# Designing a minibinder against TnpV

## The target and its site

The target is the TnpV protein from Bacillaceae, and the sequence used here may be just one domain of it.

Target sequence: MVDYTMKEDGNLYPDIVNQNTSPLGTFGKQAMTYLQENNPLKFQEMKLQGNLMEKLQEIDNLAKEKVIMLMKELEEKNPISKTEDTLLKTKHKNQLKMQAEEIVMKEYVLPTIQ

The site is a short, mostly helical stretch from Asn38 to Gln49, with Asn39 in a loop. Pro40, Leu41 and Leu48 offer nonpolar surface, Lys42 and Glu45 carry opposite charges, and Gln44 and Gln49 present polar amides. The binder is a helical miniprotein of 65 residues.

Starting sequence: SHYLREQIEEALRLTKLIIARLQEQGDYPLKRRTEDIAQAIEAARDKPAELYILFKQVDQIAAGL

Structure prediction before any mutation:
């Protein structure tokens, strides 16, 4: 399966061995889809100005950082017992990560790309 | 509404970008059509249904660039 990367012109290009691009993560791809669906005029404006990918990459990187910081806060407020086994610890951490990602999407990513 | 006024200004900015690109490419018929659409948007500021149609036309032209 060939992955694709959007360049500054807003077009998708296949990720082939010789392409030197920074791919978008999940937050950046979701921000792009949201912008295109909910504000197509702004999507086209940013594409023509050549700053669309830069903005999406910035949001993607900052969103990942915000999840890391929020995870620290959530783990402090929802500690795992030291006696719980590894499977239960993993399930708890994954649940907190899903909460953190939902919060960052709703409170940072979507408001910022609007 | 406030949201509609923001969309109008966005559409007008987008038409300016499109016009500049089409001037560079020498596509004068499409440039003139885009200029006409910008004028129609200005004339339709209080006509939301007409604005919606015009916004789609601007988006379609931009997507083709």
């Amino acid at each position: 399966m060939v992955d694709y990367t959007m360049k500054e012109d807003g077009n998708l290009y296949p990720d082939i061995v010789n392409q030197n691009t920074s791919p978008l993560g999940t937050f950046g791809k979701q921000a792009m889809t949201y912008l295109q669906e909910n504000n197509p005029l702004k999507f086209q404006e940013m594409k023509l100005q050549g700053n669309l990918m830069e903005k999406l990459q910035e949001i993607d990187n900052l969103a990942k950082e915000k999840v890391i910081m929020l995870m620290k806060e959530l783990e402090e407020k929802n500690p795992i017992s030291k006696t719980e086994d590894t499977l239960l610890k993993t399930k708890h951490k994954n649940q907190l990560k899903m909460q953190a990602e939902e919060i960052v999407m709703k409170e940072y990513v979507l408001p910022t790309i609007q | 509404s406030h949201y509609l006024r923001e969309q109008i200004e966005e559409a007008l900015r987008l038409t300016k970008l499109i016009i500049a690109r089409l001037q560079e490419q020498g596509d004068y018929p499409l440039k003139r059509r885009t200029e006409d659409i910008a004028q129609a948007i200005e004339a339709a500021r209080d006509k939301p249904a007409e604005l919606y149609i015009l916004f789609k036309q601007v988006d379609q032209i931009a997507a083709g660039l």

At the start, the binder's first helix lays Glu10, Leu14 and Leu17 along the site, and its Arg13 forms a salt bridge with target Glu45. The third helix contributes Phe55, Asp59 and Ala62, followed by Leu65 at the end of the chain. Each trial edits the parent, meaning the best design so far, and is compared with it. All structures and binding effects here are predicted by computer, not measured in a laboratory.

## The binder's third helix and tail

Trial 1 combines p.Phe55Val and p.Leu65Phe, and the variant ranks far worse. In the parent, binder Phe55 rests against target Leu41 and binder Leu65 against target Leu48. The variant cannot be placed reliably on the target. Valine shortens the reach of one side chain and suits a helix poorly, while phenylalanine enlarges the other, so either edit could be responsible.

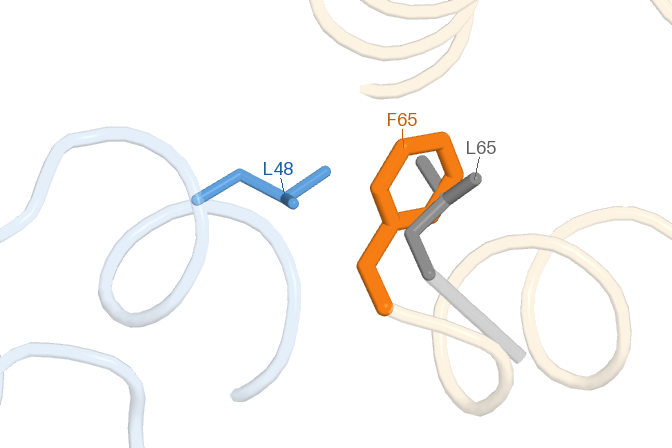
The p.Leu65Phe edit beside target Leu48, with the variant laid onto the parent's pose, the old side chain in gray, the new one in orange and target residues in blue. These views use one predicted model apiece and draw its polar contacts as dashes; the description keeps to bonds found in a majority of the models.

Trial 2 makes p.Phe55Met alone, for a large predicted loss. A flexible chain replaces the ring that meets target Leu41, and no dependable binding arrangement emerges. Methionine is also hydrophobic, so nonpolar character alone appears insufficient at this position.

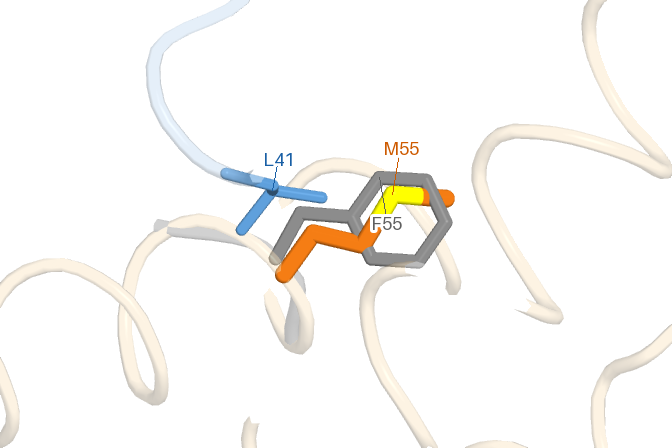
The p.Phe55Met edit near target Leu41, with the variant laid onto the parent's pose.

Trial 3 pairs p.Phe55Tyr with p.Ala62Ser and ranks far below the parent. Each edit adds a hydroxyl to a nonpolar binder side chain, one facing target Leu41 and the other target Gln44. The complex becomes uncertain. Burying a hydroxyl without a hydrogen-bond partner is costly, which may apply to either position.

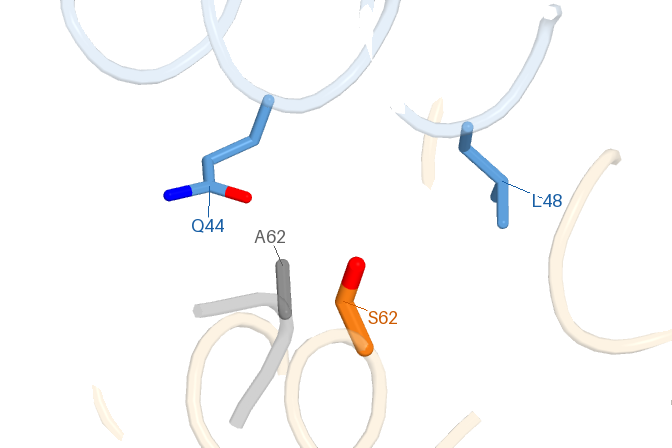
The p.Ala62Ser edit with target Gln44 and Leu48.

## The Leu48 end of the site

Trial 4 introduces p.Arg21Tyr, and the result is a predicted loss. Arg21, on the binder's first helix, only grazes target Leu48, yet the tyrosine variant has no well-defined placement. So faint a contact does not explain the outcome, although a rigid ring may fit this edge less easily than a long, flexible side chain.

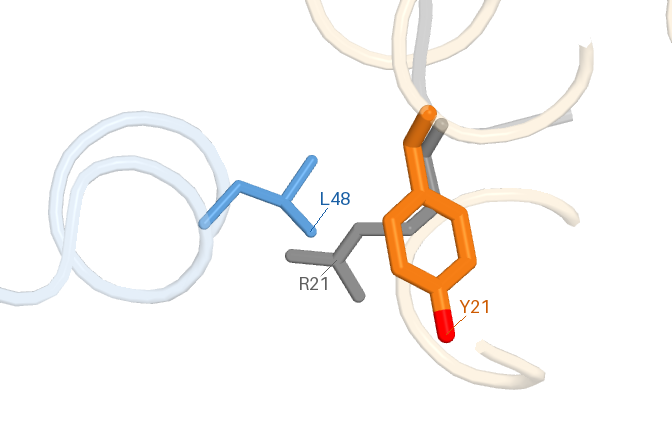
The p.Arg21Tyr edit beside target Leu48.

In trial 5, p.Arg21Asn and p.Leu65Gln together rank far worse. Both binder positions border target Leu48, and the variant's position on the target is unresolved. Asparagine lacks arginine's reach, and glutamine offers a polar amide where leucine offered hydrocarbon. Poorer cover for Leu48 is a plausible cause, but the share of each edit is unknown.

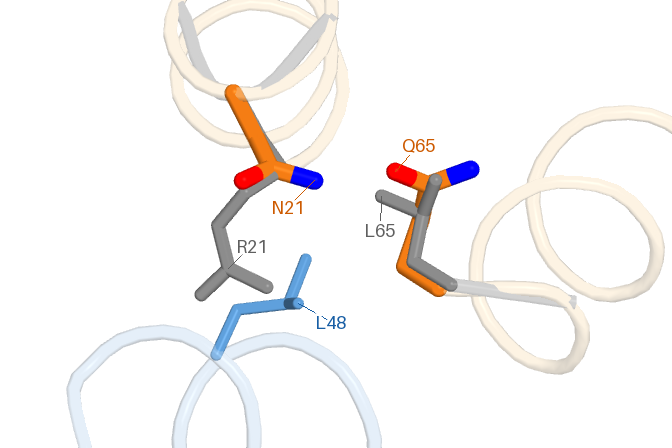
The p.Leu65Gln and p.Arg21Asn edits around target Leu48, with the variant laid onto the parent's pose.

Trial 6 brings p.Leu17Phe and p.Ala63Gly, with a large predicted loss. Binder Leu17 nestles among target Glu45, Leu48 and Gln49, while binder Ala63 only skims target Gln44 and Lys47. No trustworthy complex is predicted after the edits. The ring may crowd the space that leucine fills, or glycine may loosen the third helix.

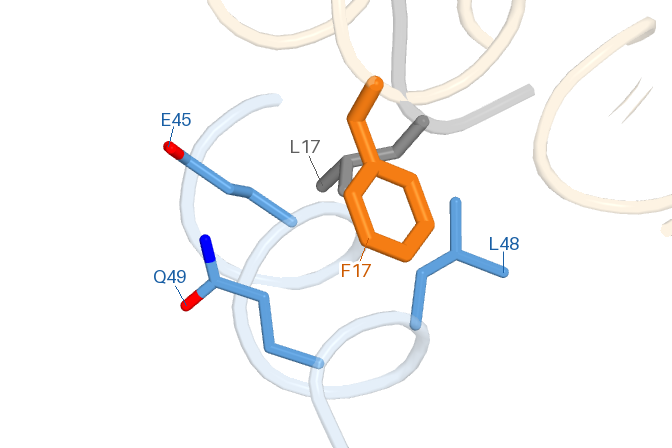
The p.Leu17Phe edit among target Glu45, Leu48 and Gln49.

## The surface around Leu41

Trial 7 joins p.Glu10Asp to p.Leu54Tyr, and the variant ranks far better. Binder Glu10 touches target Leu41 and Lys42 and sits near the like charge of target Glu45. Asp10 keeps the Leu41 contact and remains near Glu45, but no longer lies against Lys42. Binder position 54, on the third helix, makes no lasting target contact as leucine or tyrosine, and binder Leu17 loses touch with target Leu48.

These contacts do not explain the gain. Tyr54 might act through the binder's own fold, but neither edit is tested alone. Both are carried forward in the new parent.

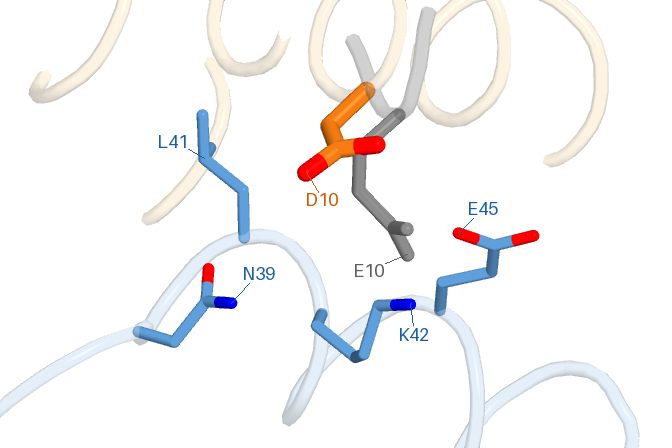
The p.Glu10Asp edit with target Asn39, Leu41, Lys42 and Glu45.

Trial 8 tests p.Asp59Leu and yields a predicted gain. On the binder's third helix, Asp59 forms a hydrogen bond with target Gln44. Leucine gives up that bond and instead settles against target Pro40, Leu41 and Gln44, while binder Ala11 also comes into contact with Leu41. Covering this nonpolar patch seems to be worth more than a hydrogen bond for which water can compete. Leu59 becomes part of the parent.

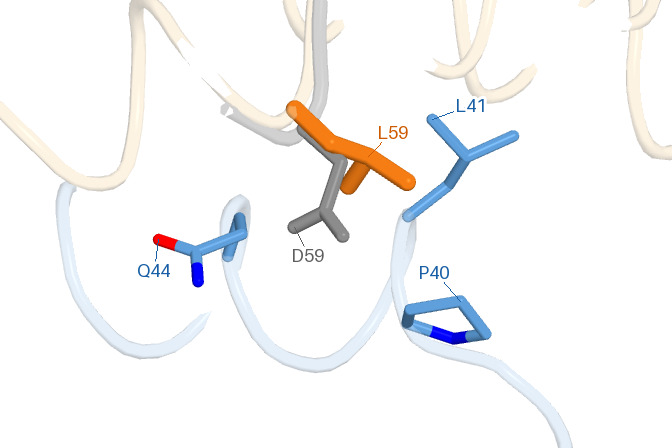
The p.Asp59Leu edit against target Pro40, Leu41 and Gln44.

With p.Leu17Glu and p.Phe55Tyr, trial 9 ranks far worse. In this parent, binder Leu17 lies against target Glu45 and Gln49, and binder Phe55 against target Leu41. The variant finds no convincing placement. Glutamate would bring a negative charge next to Glu45, which suggests repulsion. However, Tyr55 also appears in the large loss of trial 3, so the charge cannot be singled out.

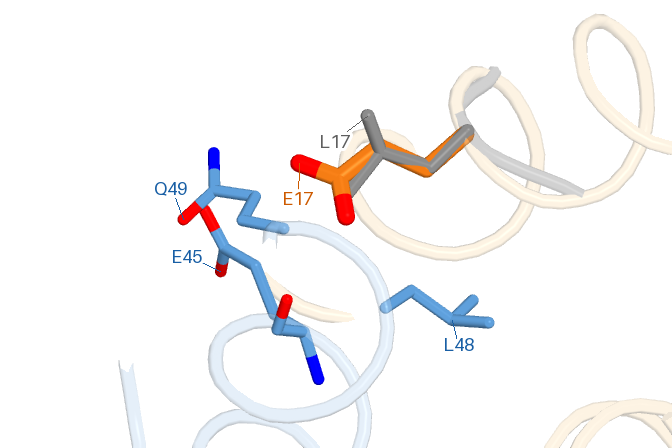
The p.Leu17Glu edit near target Glu45, Leu48 and Gln49, with the variant laid onto the parent's pose.

Trial 10 applies p.Ala11Gly and p.Leu59Asn, giving a predicted loss. Without alanine's methyl group, binder position 11 hardly reaches target Leu41. Binder Asn59 still meets target Pro40 and Leu41, but loses the contact with Gln44. Both edits remove hydrocarbon from around Leu41, and either or both may account for the result.

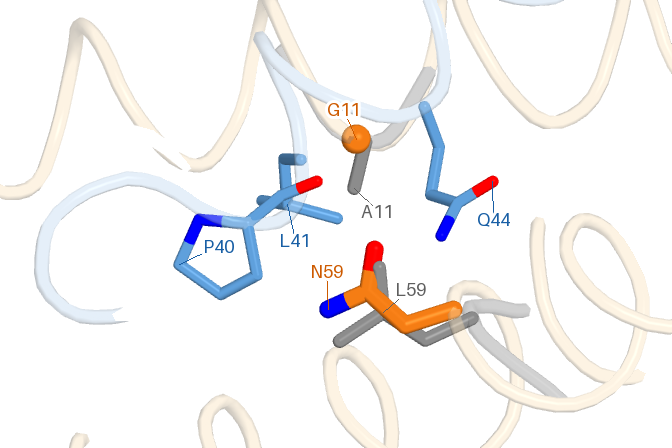
The p.Leu59Asn and p.Ala11Gly edits with target Pro40, Leu41 and Gln44.

The edit in trial 11 is p.Gln7Lys, which leaves the ranking essentially unchanged. Gln7, early in the binder's first helix, just brushes target Leu41, whereas lysine makes fuller contact. Meanwhile, binder Phe55 loses its own contact with Leu41. The two changes may offset each other, and the parent keeps Gln7.

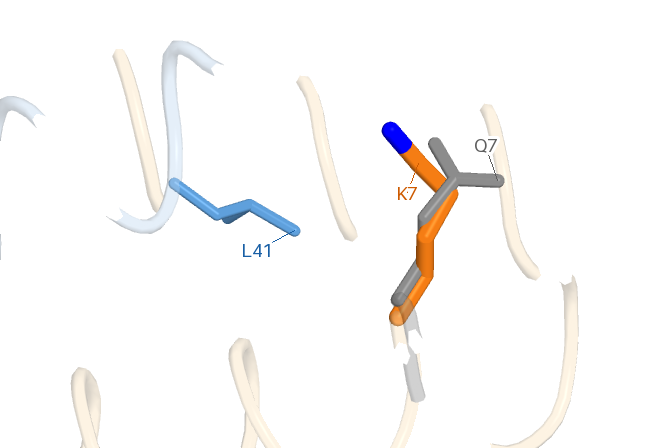
The p.Gln7Lys edit beside target Leu41.

Trial 12, with p.Gln57Glu and p.Leu59Asp, ranks worse. Binder position 57 has no persistent target contact before or after. Asp59 restores the hydrogen bond to target Gln44, but gives up leucine's snug contacts with Pro40, Leu41 and Gln44, and binder Ala11 parts from Leu41. This mirrors trial 8 and points to position 59 as the likely cause, though Glu57 may contribute.

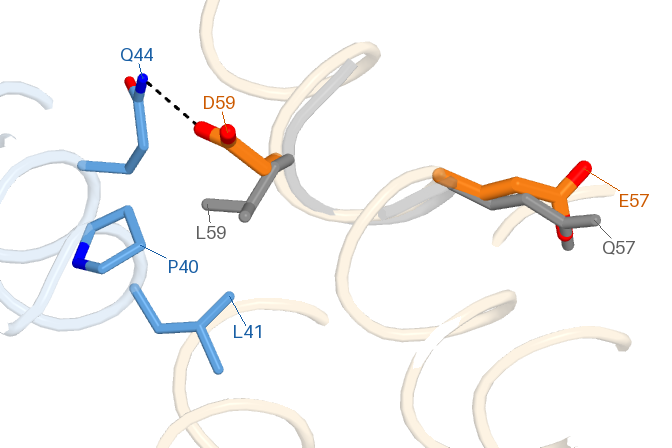
The p.Leu59Asp and p.Gln57Glu edits, shown with target Pro40, Leu41 and Gln44.

Trial 13 makes p.Phe55Leu, with no clear predicted gain or loss. Unlike phenylalanine, binder Leu55 does not stay in contact with target Leu41. The binder shifts on the target, and its Leu59 loses contact with target Gln44. The ring is therefore not indispensable in this parent. Why leucine is tolerated here when methionine fares so poorly in the starting design is unclear, since both the side chain and the parent differ. Phe55 stays.

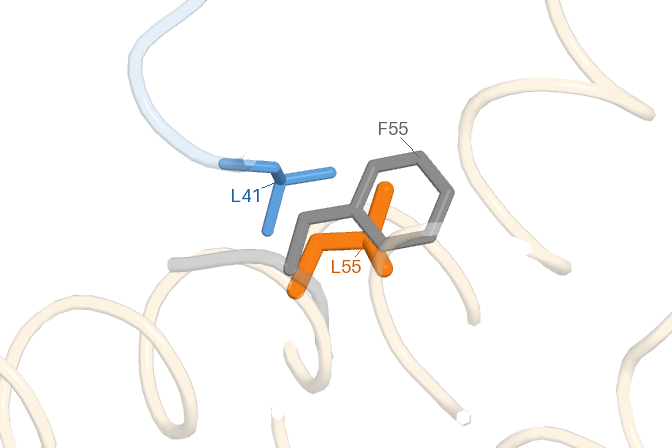
The p.Phe55Leu edit near target Leu41.

In trial 14, p.Ala11Val produces a predicted loss. Binder Val11 touches target Leu41 just as alanine does, but its neighbors rearrange. Binder Phe55 loses Leu41 and binder Leu59 loses target Gln44. In exchange, binder Leu17 regains target Leu48, and binder Asp10 is no longer close to target Glu45. The branched side chain may act as a wedge that holds the third helix off the site, so extra hydrophobic bulk does not necessarily help.

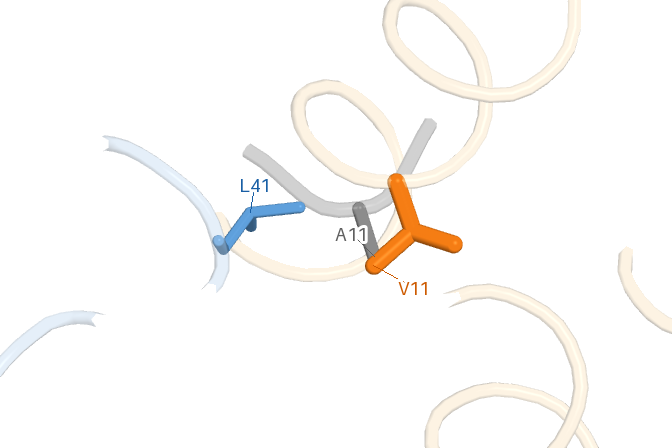
The p.Ala11Val edit against target Leu41.

## The binder's first helix

Trial 15 combines p.Arg13Val and p.Leu14Pro and ranks far worse. Binder Arg13 lies along target Glu45 and forms a salt bridge with it, while binder Leu14 spans target Leu41, Gln44 and Glu45. The variant cannot be positioned with any certainty. Valine cannot form the salt bridge, and proline lacks the backbone NH needed within a helix, so either edit could undermine the interface.

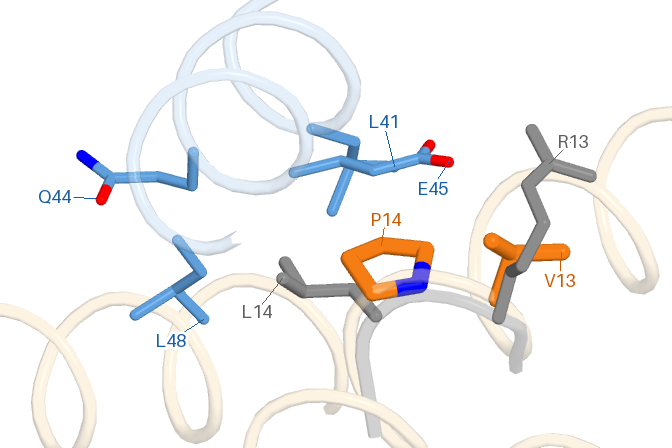
The p.Leu14Pro and p.Arg13Val edits with target Leu41, Gln44, Glu45 and Leu48, the variant laid onto the parent's pose.

Trial 16 introduces p.Asp10Ile, and the variant ranks better. Binder Asp10 touches target Leu41 while holding a negative charge near target Glu45. Isoleucine removes that charge and fits against Leu41, Lys42 and Glu45. Binder Gln7 now meets Leu41 and forms a hydrogen bond with target Asn39, and binder Leu17 regains target Leu48. The gain probably reflects both relief from repulsion and better packing, since even charged residues have hydrocarbon stems to lean on. Ile10 is carried forward.

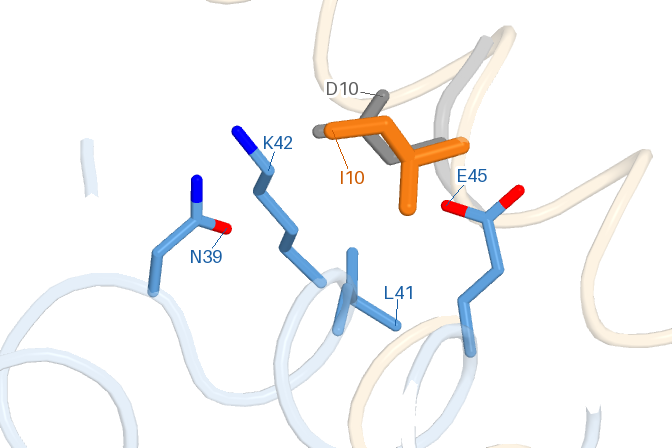
The p.Asp10Ile edit with target Asn39, Leu41, Lys42 and Glu45.

Trial 17 pairs p.Gln7Leu with p.Ala62Leu, and the predicted loss is large. Leucine at binder position 7 cannot keep glutamine's hydrogen bond to target Asn39. At binder position 62, it puts a much larger group where a methyl sits against target Gln44. No reliable complex results, and the missing bond, crowding or both could be the reason.

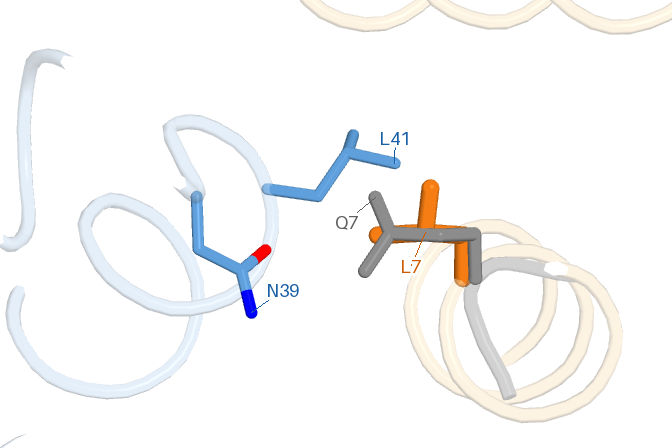
The p.Gln7Leu edit near target Asn39 and Leu41.

## The final complex

The best design overall comes from trial 16. It differs from the start by p.Glu10Ile, p.Leu54Tyr and p.Asp59Leu, ranks far better, and has a confidently predicted interface.

Final sequence: SHYLREQIEIALRLTKLIIARLQEQGDYPLKRRTEDIAQAIEAARDKPAELYIYFKQVLQIAAGL

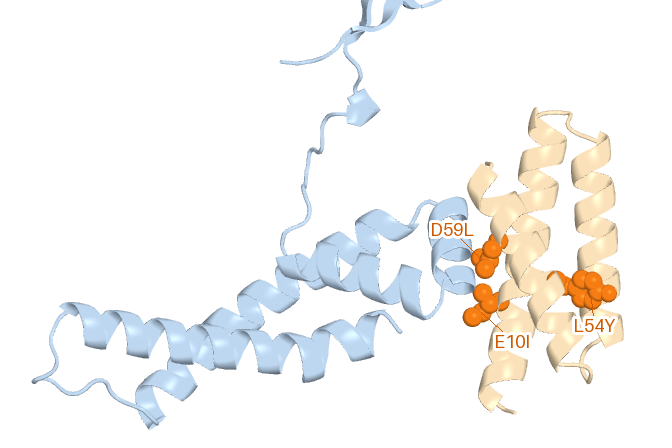
The whole final complex, with the target in pale blue, the binder in pale orange and the side chains that differ from the start as orange spheres.

## What the target wants from a binder

The predictions favor a close-fitting, largely nonpolar surface around target Leu41, supplied by binder Ile10, Ala11, Leu14, Phe55 and Leu59. The clearest evidence is at positions 10 and 59, where isoleucine and leucine each outrank aspartate as single edits. Position 11 favors small alanine over valine. Position 55 accepts phenylalanine or, in a later parent, leucine, while methionine fares poorly. Binder Tyr54 accompanies a large predicted gain, but its own role is unresolved.

Farther along the site, the favored design covers target Leu48 with binder Leu17 and Leu65, and keeps small Ala62 against target Gln44. Its polar contacts run from binder Gln7 to target Asn39, from binder Arg13 to target Glu45, and from binder Arg21 to the backbone of target Leu48. Most of these binder residues are changed only in paired edits, so their individual importance is less certain.

The predictions argue against negative charge near target Glu45, polar side chains over target Pro40 and Leu41, and added bulk at binder position 11 or a tyrosine at 21. With the same caution about paired edits, they also discourage enlarging binder positions 17 and 62, or placing glycine or proline in the helices that face the target.